# Nanobody design review: a Flavobacteriaceae MORN repeat variant

Target, a MORN repeat variant (possibly a single domain): MQQMPIQQHQFYIPTIKDTHEKFDIDRFQKNVKNERTIIEENNTIIEQIYFGGLLSHKEIIYYKNSPFRIIKLFYNNGNIQRKSVFFNYGNKGIEKGIWYEYDKEGKLIKETNYDEGYAFTWDDVLNYCVSNNIPITLGYQTTSTYDTSIERMHSKEFKRNVWKITYPDPTGVGTGKGFPLEVKILDGNTGKVLDTQKGGVLEPREN

Starting nanobody: QVQLQESGGGLVQAGGSLRLSCAASGNIYLLGYMGWYRQAPGKEREFVAAIVNVLQPIYADSVKGRFTISRDNAKNTVYLQMNSLKPEDTAVYYCASGFGRYWGQGTQVTVSS

Predicted complex (target, then binder):
Amino acid sequence: MQQMPIQQHQFYIPTIKDTHEKFDIDRFQKNVKNERTIIEENNTIIEQIYFGGLLSHKEIIYYKNSPFRIIKLFYNNGNIQRKSVFFNYGNKGIEKGIWYEYDKEGKLIKETNYDEGYAFTWDDVLNYCVSNNIPITLGYQTTSTYDTSIERMHSKEFKRNVWKITYPDPTGVGTGKGFPLEVKILDGNTGKVLDTQKGGVLEPREN
Amino acid sequence: QVQLQESGGGLVQAGGSLRLSCAASGNIYLLGYMGWYRQAPGKEREFVAAIVNVLQPIYADSVKGRFTISRDNAKNTVYLQMNSLKPEDTAVYYCASGFGRYWGQGTQVTVSS
């Protein structure tokens, strides 16, 4: 008897490179309003934010069919300070892939591989989410609230690296402030479901 | 804010069909959650069907194969096609978004034998 195939996600996964970049000040100034600008280009939205100081600008790049965002920080001389990729953004943002940090003169000074120690990859986790109807927030959102959070940690309980996925039950029947949450704990190397926790409030649980 | 309006309910004989509509207005995200629930008198509200982002539709076991949920993004409208209706399907049907944060007023479905 053949095994059922795992459903493959079709999300775009952006990449970054260790090349030098300089912030496009002229483009920002043509579009800035209240120290912020939004640029729409094809299937992307670029949000640029000025807040002065040594790290004067941040750029956030959203992709229509992706849960990943590219975030770039720039020195006040326009040189790139950090290139990074996050799943989600903000308080539910989590690192993806290799990040690059530069000094003010543009020299690469640090690489960090955030995926190290996880043989069950981001692609595998996203395939799991699609196969199990776990909601994934795509593209540009005007709110900072994400319904699903994905975390990585070394679990003392399971004595291994794990993925922790917290999401609203899409078949929920709760009343009041929304649907109950579910939590899945997956082995970081095999993806085996180690634990399932059910029943909570709509707001994600913090542990 | 999101506002939801159901329509398409009515009286139908067992074995018949109805199509419910849920029109959404306000700040609706195209890739969000839209679901159908139902509540019979004296019973708790129960899940019927949902569309979650671009994922496959989800159905309660009691309606699988008989009900089909679909979405028209151009009209911000979600549909519930209900075939092979049974007296047990009699209920007020509600549409929901935001994982239960926004609800419509409901539409009555009555299935007679």
């Amino acid at each position: 008897m053949q095994q059922m195939p795992i459903q493959q996600h079709q999300f775009y996964i952006p990449t970054i490179k260790d090349t030098h970049e300089k912030f496009d000040i002229d483009r920002f100034q043509k579009n800035v309003k209240n120290e912020r600008t939004i640029i729409e280009e094809n299937n992307t939205i670029i949000e640029q934010i000025y807040f002065g100081g040594l790290l004067s600008h941040k750029e956030i790049i959203y992709y229509k069919n992706s849960p990943f965002r590219i975030i770039k920080l720039f020195y006040n001389n326009g040189n790139i300070q950090r290139k990074s990729v996050f799943f989600n953004y903000g308080n539910k943002g989590i690192e993806k892939g290799i990040w690059y940090e530069y000094d003010k003169e543009g020299k690469l000074i640090k690489e960090t591989n955030y995926d190290e120690g996880y043989a069950f990859t981001w692609d595998d986790v996203l395939n799991y989410c699609v196969s199990n109807n776990i909601p994934i927030t795509l593209g540009y959102q005007t709110t900072s609230t994400y319904d699903t959070s994905i975390e990585r940690m070394h679990s003392k309980e399971f004595k291994r690296n794990v993925w922790k996925i917290t999401y609203p039950d899409p078949t929920g029947v709760g009343t009041g402030k929304g649907f109950p949450l579910e939590v899945k704990i997956l082995d970081g190397n095999t993806g085996k479901v180690l634990d399932t926790q059910k029943g909570g409030v709509l707001e994600p649980r913090e542990n | 804010q999101v506002q939801l309006q159901e329509s398409g309910g009515g009286l139908v004989q067992a074995g018949g069909s109805l199509r419910l509509s849920c029109a959404a207005s306000g700040n609706i995200y195209l890739l969000g959650y839209m679901g159908w629930y139902r509540q019979a008198p004296g019973k708790e509200r129960e899940f019927v069907a949902a569309i979650v982002n671009v994922l496959q539709p989800i159905y309660a076991d009691s309606v699988k194969g008989r009900f089909t949920i679909s979405r028209d993004n151009a009209k911000n409208t979600v549909y519930l096609q209900m075939n092979s209706l049974k007296p047990e399907d009699t209920a007020v049907y509600y549409c929901a978004s935001g994982f239960g944060r926004y609800w419509g007023q409901g539409t009555q479905v009555t299935v007679s034998s």

The site consists mostly of target loops, including N133 to I136 and P170 to F179, which offer nonpolar surfaces and exposed backbone. The binder starts with CDR2 against the first stretch, Y33 and framework residues Y37 and F47 against the second, and CDR3 residue F99 spanning both.

Numbering is sequential along each chain and follows no antibody scheme. All structures and outcomes are computed, with none measured experimentally.

## Trial 1: L30G+V54F

L30G+V54F outperforms the starting design in silico and becomes the incumbent, the base for further edits. Neither old residue holds a steady contact. Now F54 in CDR2 rests on target L138, and G30 in CDR1 grazes L138 and Q141. Binder N27 and N53 gain hydrogen bonds to target T142 and the I134 backbone, respectively. Covering L138 may help, but neither edit is isolated.

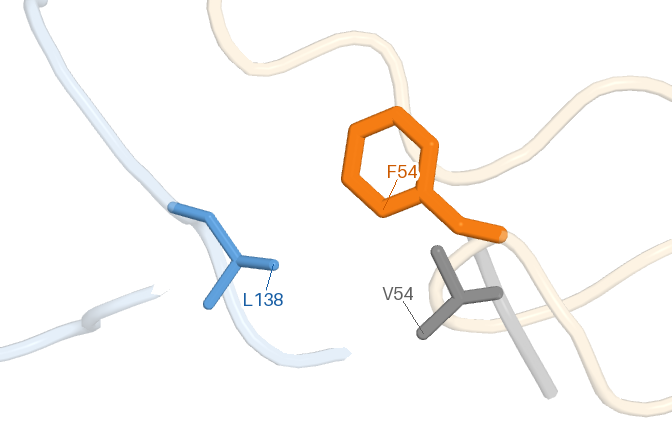
V54F beside target L138, with the old side chain gray, the new one orange and the target blue. These views use one predicted model apiece and draw its polar contacts as dashes; the text goes by what most predictions agree on, which may be fewer bonds.

## Trial 2: F99P

F99P is predicted to weaken binding. Proline keeps target D147, P168 and F179 but loses P135 and P170, which the phenyl ring reaches. In this pose, the smaller ring probably leaves useful nonpolar surface uncovered.

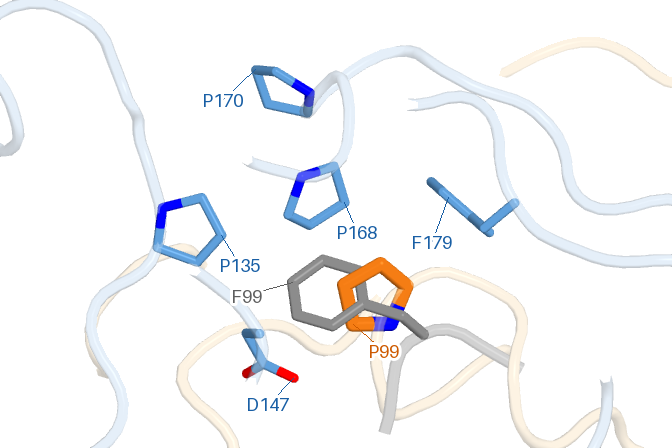
F99P with target P135, D147, P168, P170 and F179.

## Trial 3: Y29H+G30R

Y29H+G30R underperforms by a wide margin in silico. In the incumbent, binder Y29 lies against target I45 and Y140. The variant cannot be placed reliably, so lost packing at 29 and crowding by arginine remain conjectures.

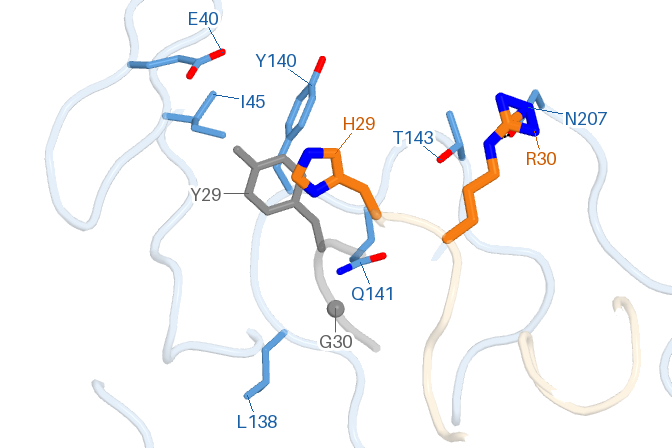
Y29H+G30R with target residues including I45, L138, Y140 and Q141.

## Trial 4: Y29V+I58Y

With Y29V+I58Y, predicted binding is much weaker. The edits remove the CDR1 ring and enlarge a CDR2 residue that sits against target N133 and P170. No dependable pose emerges to show which matters.

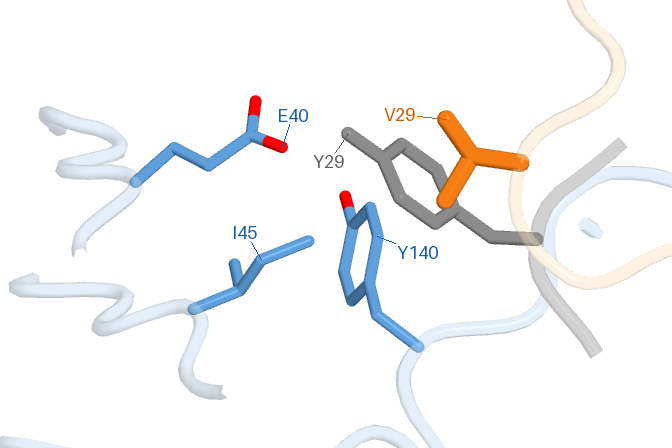
Y29V with target E40, I45 and Y140.

## Trial 5: G30W

G30W underperforms the incumbent in silico. Tryptophan presses on target Q141, which glycine only brushes, but the pose shifts and binder Y33 and Y37 both lose target F179. Bulk here seems to cost more packing than it adds.

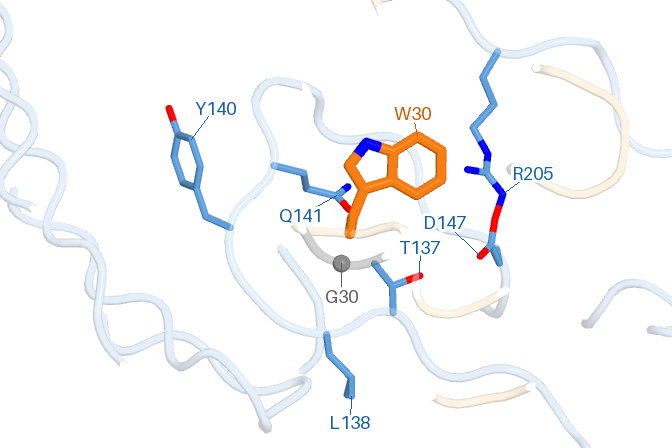
G30W with target residues including T137, L138, Y140 and Q141.

## Trial 6: Q56P+P57T

Q56P+P57T, in CDR2, is predicted to weaken binding. Binder Q56 hydrogen-bonds to target N133 and the V130 backbone, whereas proline, which has no donor, merely skims N133. Position 57 has no steady contact either way, making those lost bonds a plausible cause.

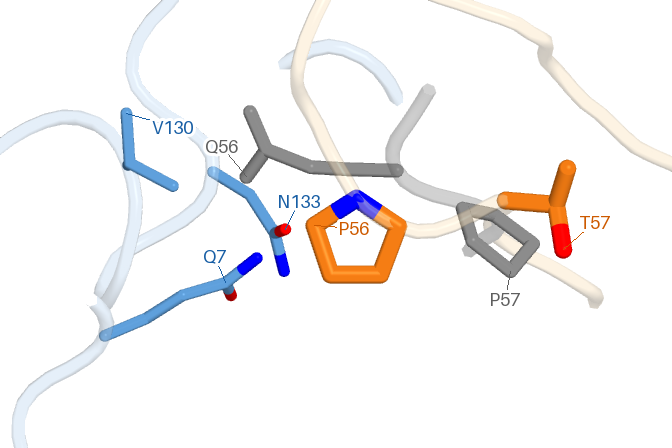
Q56P+P57T with target Q7, V130 and N133.

## Trial 7: G30L+I58V+F99L

G30L+I58V+F99L falls far behind in silico. It restores bulk at 30 and trims two side chains that touch target P170. Without a trustworthy pose, contacts cannot explain the loss.

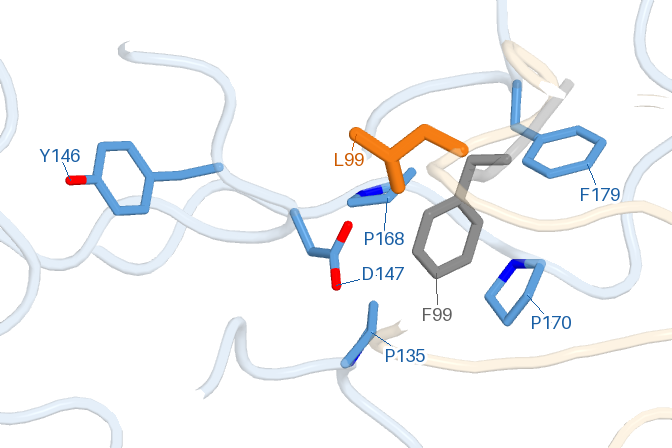
F99L with target residues including P135, P168, P170 and F179.

## Trial 8: P57T

P57T alone leaves predicted binding about level and is not kept. Neither residue engages the target steadily. This points to Q56P as the likelier liability in trial 6.

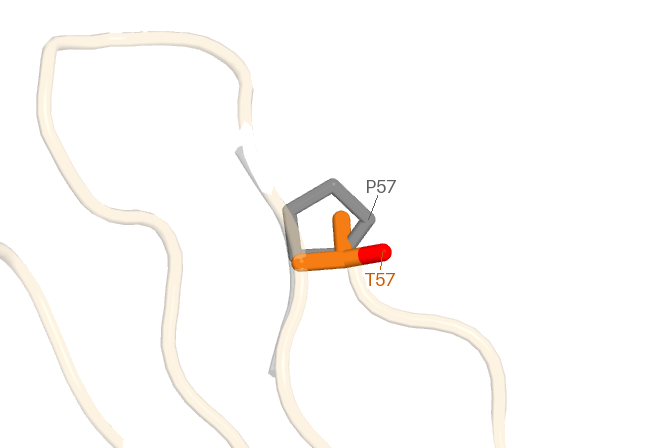
P57T, with no target residue near enough to draw.

## Trial 9: Y33F+Q56N+F99P

Y33F+Q56N+F99P is predicted to strengthen binding and becomes the incumbent, in a shifted pose. Without its hydroxyl, CDR1 residue 33 gives up a hydrogen bond to the target P170 backbone, but keeps its packing and adds P135. Binder Y37 takes over that bond, leaving target G172. Binder G30 pairs backbone to backbone with target L138, while N56 retains the bond to the target V130 backbone and exchanges N133 for Q7.

Binder P99 now meets only target T145. Since F99P alone underperforms, it may be tolerated here because F33 covers both P135 and P170, though no single edit can be credited.

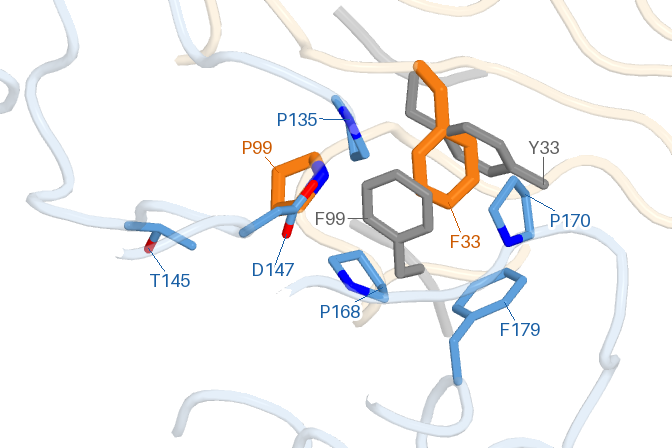
F99P and Y33F, the old binder laid onto the new pose, with target residues including P135, T145, P170 and F179.

## Trial 10: L55Y

L55Y outperforms the incumbent in silico and is carried forward. The CDR2 leucine has no steady contact at this stage. Tyrosine lies against target V130 and N133 and hydrogen-bonds to the I134 backbone. A ring with a polar tip appears to suit this mix of nonpolar surface and exposed backbone.

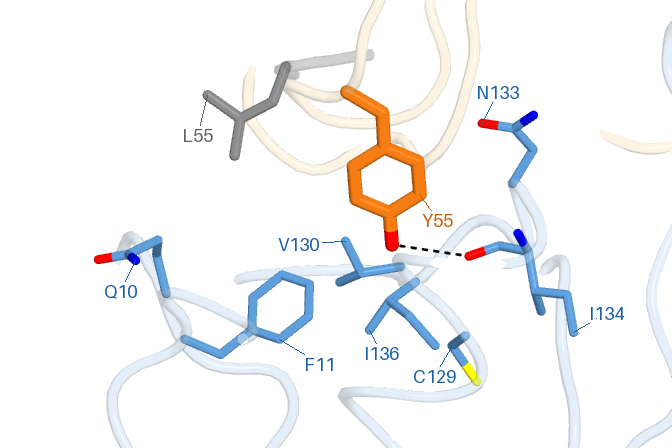
L55Y with target residues including F11, V130, N133 and I134.

## Trial 11: Y55R+I58V

Predicted binding weakens with Y55R+I58V. Arginine abandons the tyrosine's contacts and only brushes target Q8, H9 and Q10, while residue 58 moves from target N133 to T171. Vacating the tyrosine's site is a likely cost, although I58V may contribute.

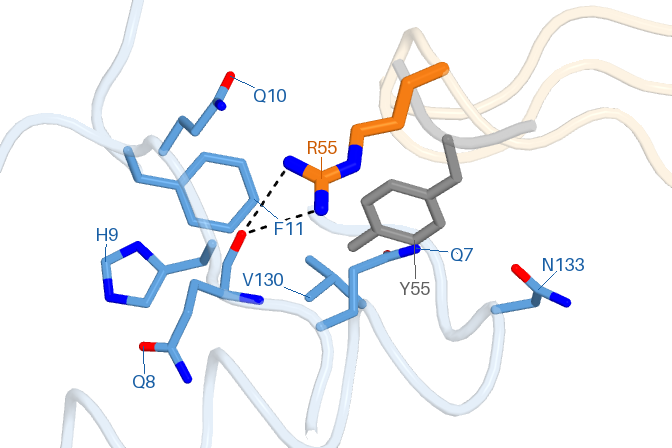
Y55R with target residues including Q8, H9, Q10, V130 and N133.

## Trial 12: L31F

L31F roughly ties the incumbent in silico and is set aside. This CDR1 position trades a glancing contact with target Q141 for one with D147, so the ring apparently finds little to cover.

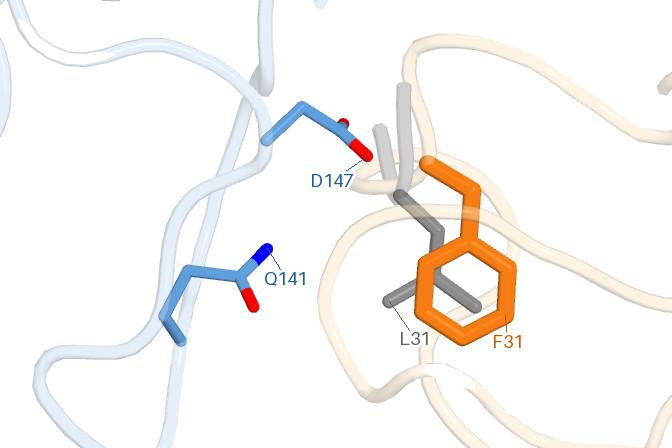
L31F with target Q141 and D147.

## Trial 13: Y29F+L31F+G98N

Y29F+L31F+G98N underperforms in silico. N98 in CDR3 hydrogen-bonds to target T137, where glycine only grazes D147, and F31 stays marginal. However, binder residue 29 leaves target K64, its partner in the incumbent, and F33 loses target P168. The new bond seemingly fails to repay that packing.

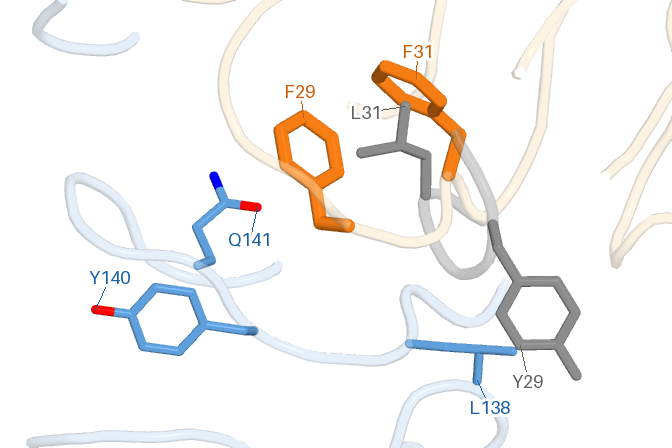
Y29F and L31F, the old binder laid onto the new pose, with target L138, Y140 and Q141.

## Trial 14: Y29F

Y29F makes little predicted difference, and the incumbent stays. The ring still rests on target K64, so the hydroxyl looks dispensable. With L31F also neutral, the loss in trial 13 probably comes from G98N or the combination.

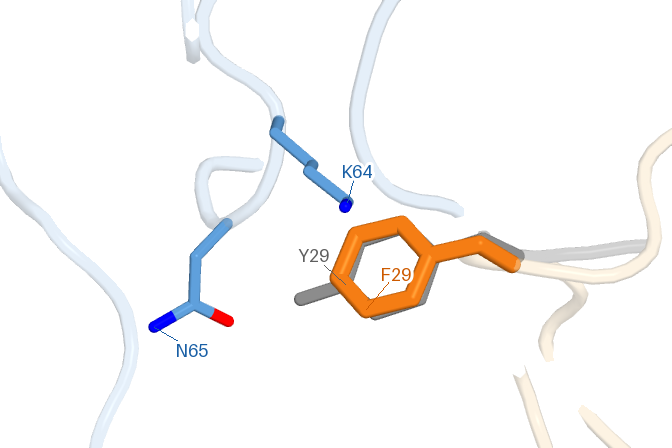
Y29F with target K64 and N65.

## Trial 15: G32D+F33Y

G32D+F33Y is predicted to weaken binding greatly, and gives no reliable pose. In the incumbent, G32 lies near target P135, I136 and D147, and F33 covers P135, P168, P170 and F179. Aspartate could crowd this space or repel D147, and the restored hydroxyl could compete with binder Y37. Both ideas are speculative.

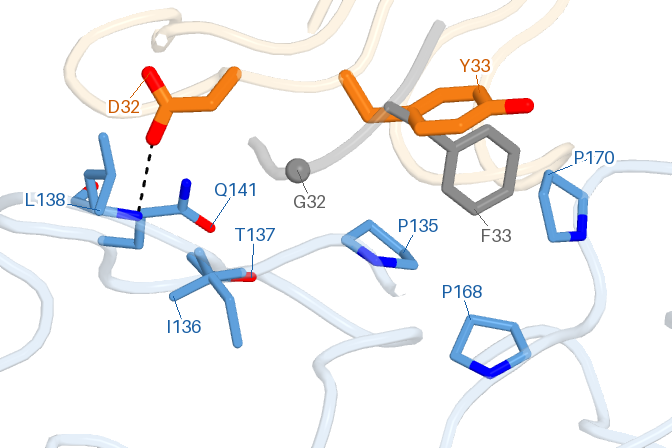
G32D+F33Y with target residues including P135, I136, P168 and P170.

## Trial 16: Y55W+G98H+G100P

Y55W+G98H+G100P underperforms the incumbent in silico. Tryptophan moves to target F11, giving up V130, N133 and the I134 bond. In CDR3, H98 gains target Y146 and P168, including a bond to the Y146 backbone, while P100 loses glycine's faint contact with F179. Losing Y55 may outweigh the gains, but the edits are not separated.

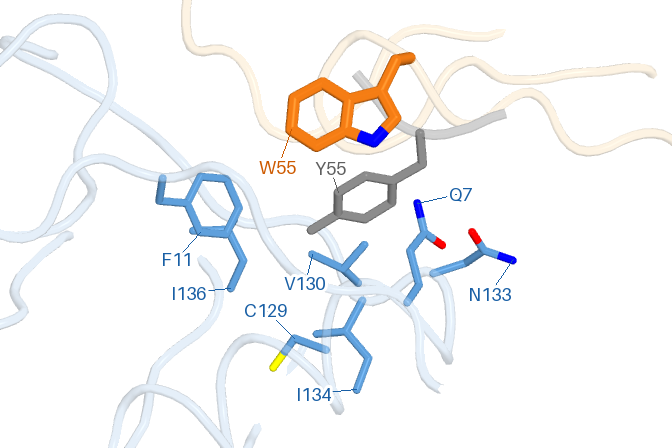
Y55W with target residues including F11, V130, N133 and I134.

## Trial 17: Y29L

Y29L performs about the same in silico and is not adopted. Leucine meets target K64 as tyrosine does, suggesting that this pose needs no aromatic ring there.

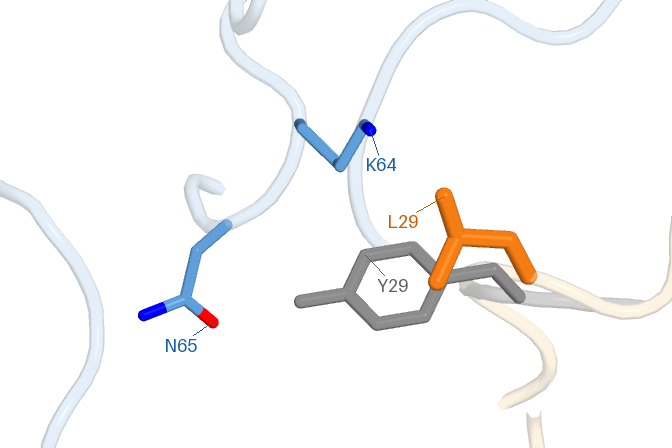
Y29L with target K64 and N65.

## Final design: L30G+Y33F+V54F+L55Y+Q56N+F99P

The best design comes from trial 10. It far outperforms the start in silico, with a confidently predicted interface.

Final sequence: QVQLQESGGGLVQAGGSLRLSCAASGNIYGLGFMGWYRQAPGKEREFVAAIVNFYNPIYADSVKGRFTISRDNAKNTVYLQMNSLKPEDTAVYYCASGPGRYWGQGTQVTVSS

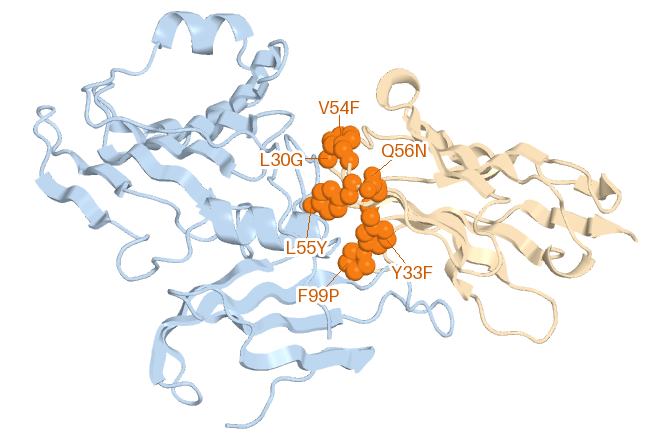
The final complex, target pale blue and binder pale orange, with side chains that differ from the start as orange spheres.

## What this target wants

The predictions favor nonpolar cover for the target's prolines and F179, together with hydrogen bonds to its loop backbone. Binder F33 supplies the central ring, with Y37, A96 and W103 also meeting target F179. Binder G30, Y37, N53 and Y55 bond to the backbone of target L138, P170, I136 and I134, respectively. Tyrosine at 55 has the clearest support, as the only gain from a single edit. Proline at 99 is favored only alongside its companion edits.

In the final pose, binder position 29 accepts phenylalanine or leucine, and 31 accepts phenylalanine. The predictions disfavor bulk at 30 and probably proline at 56. Designs that replace Y55, G32 or G98 also fare worse, although that evidence comes entirely from combined edits.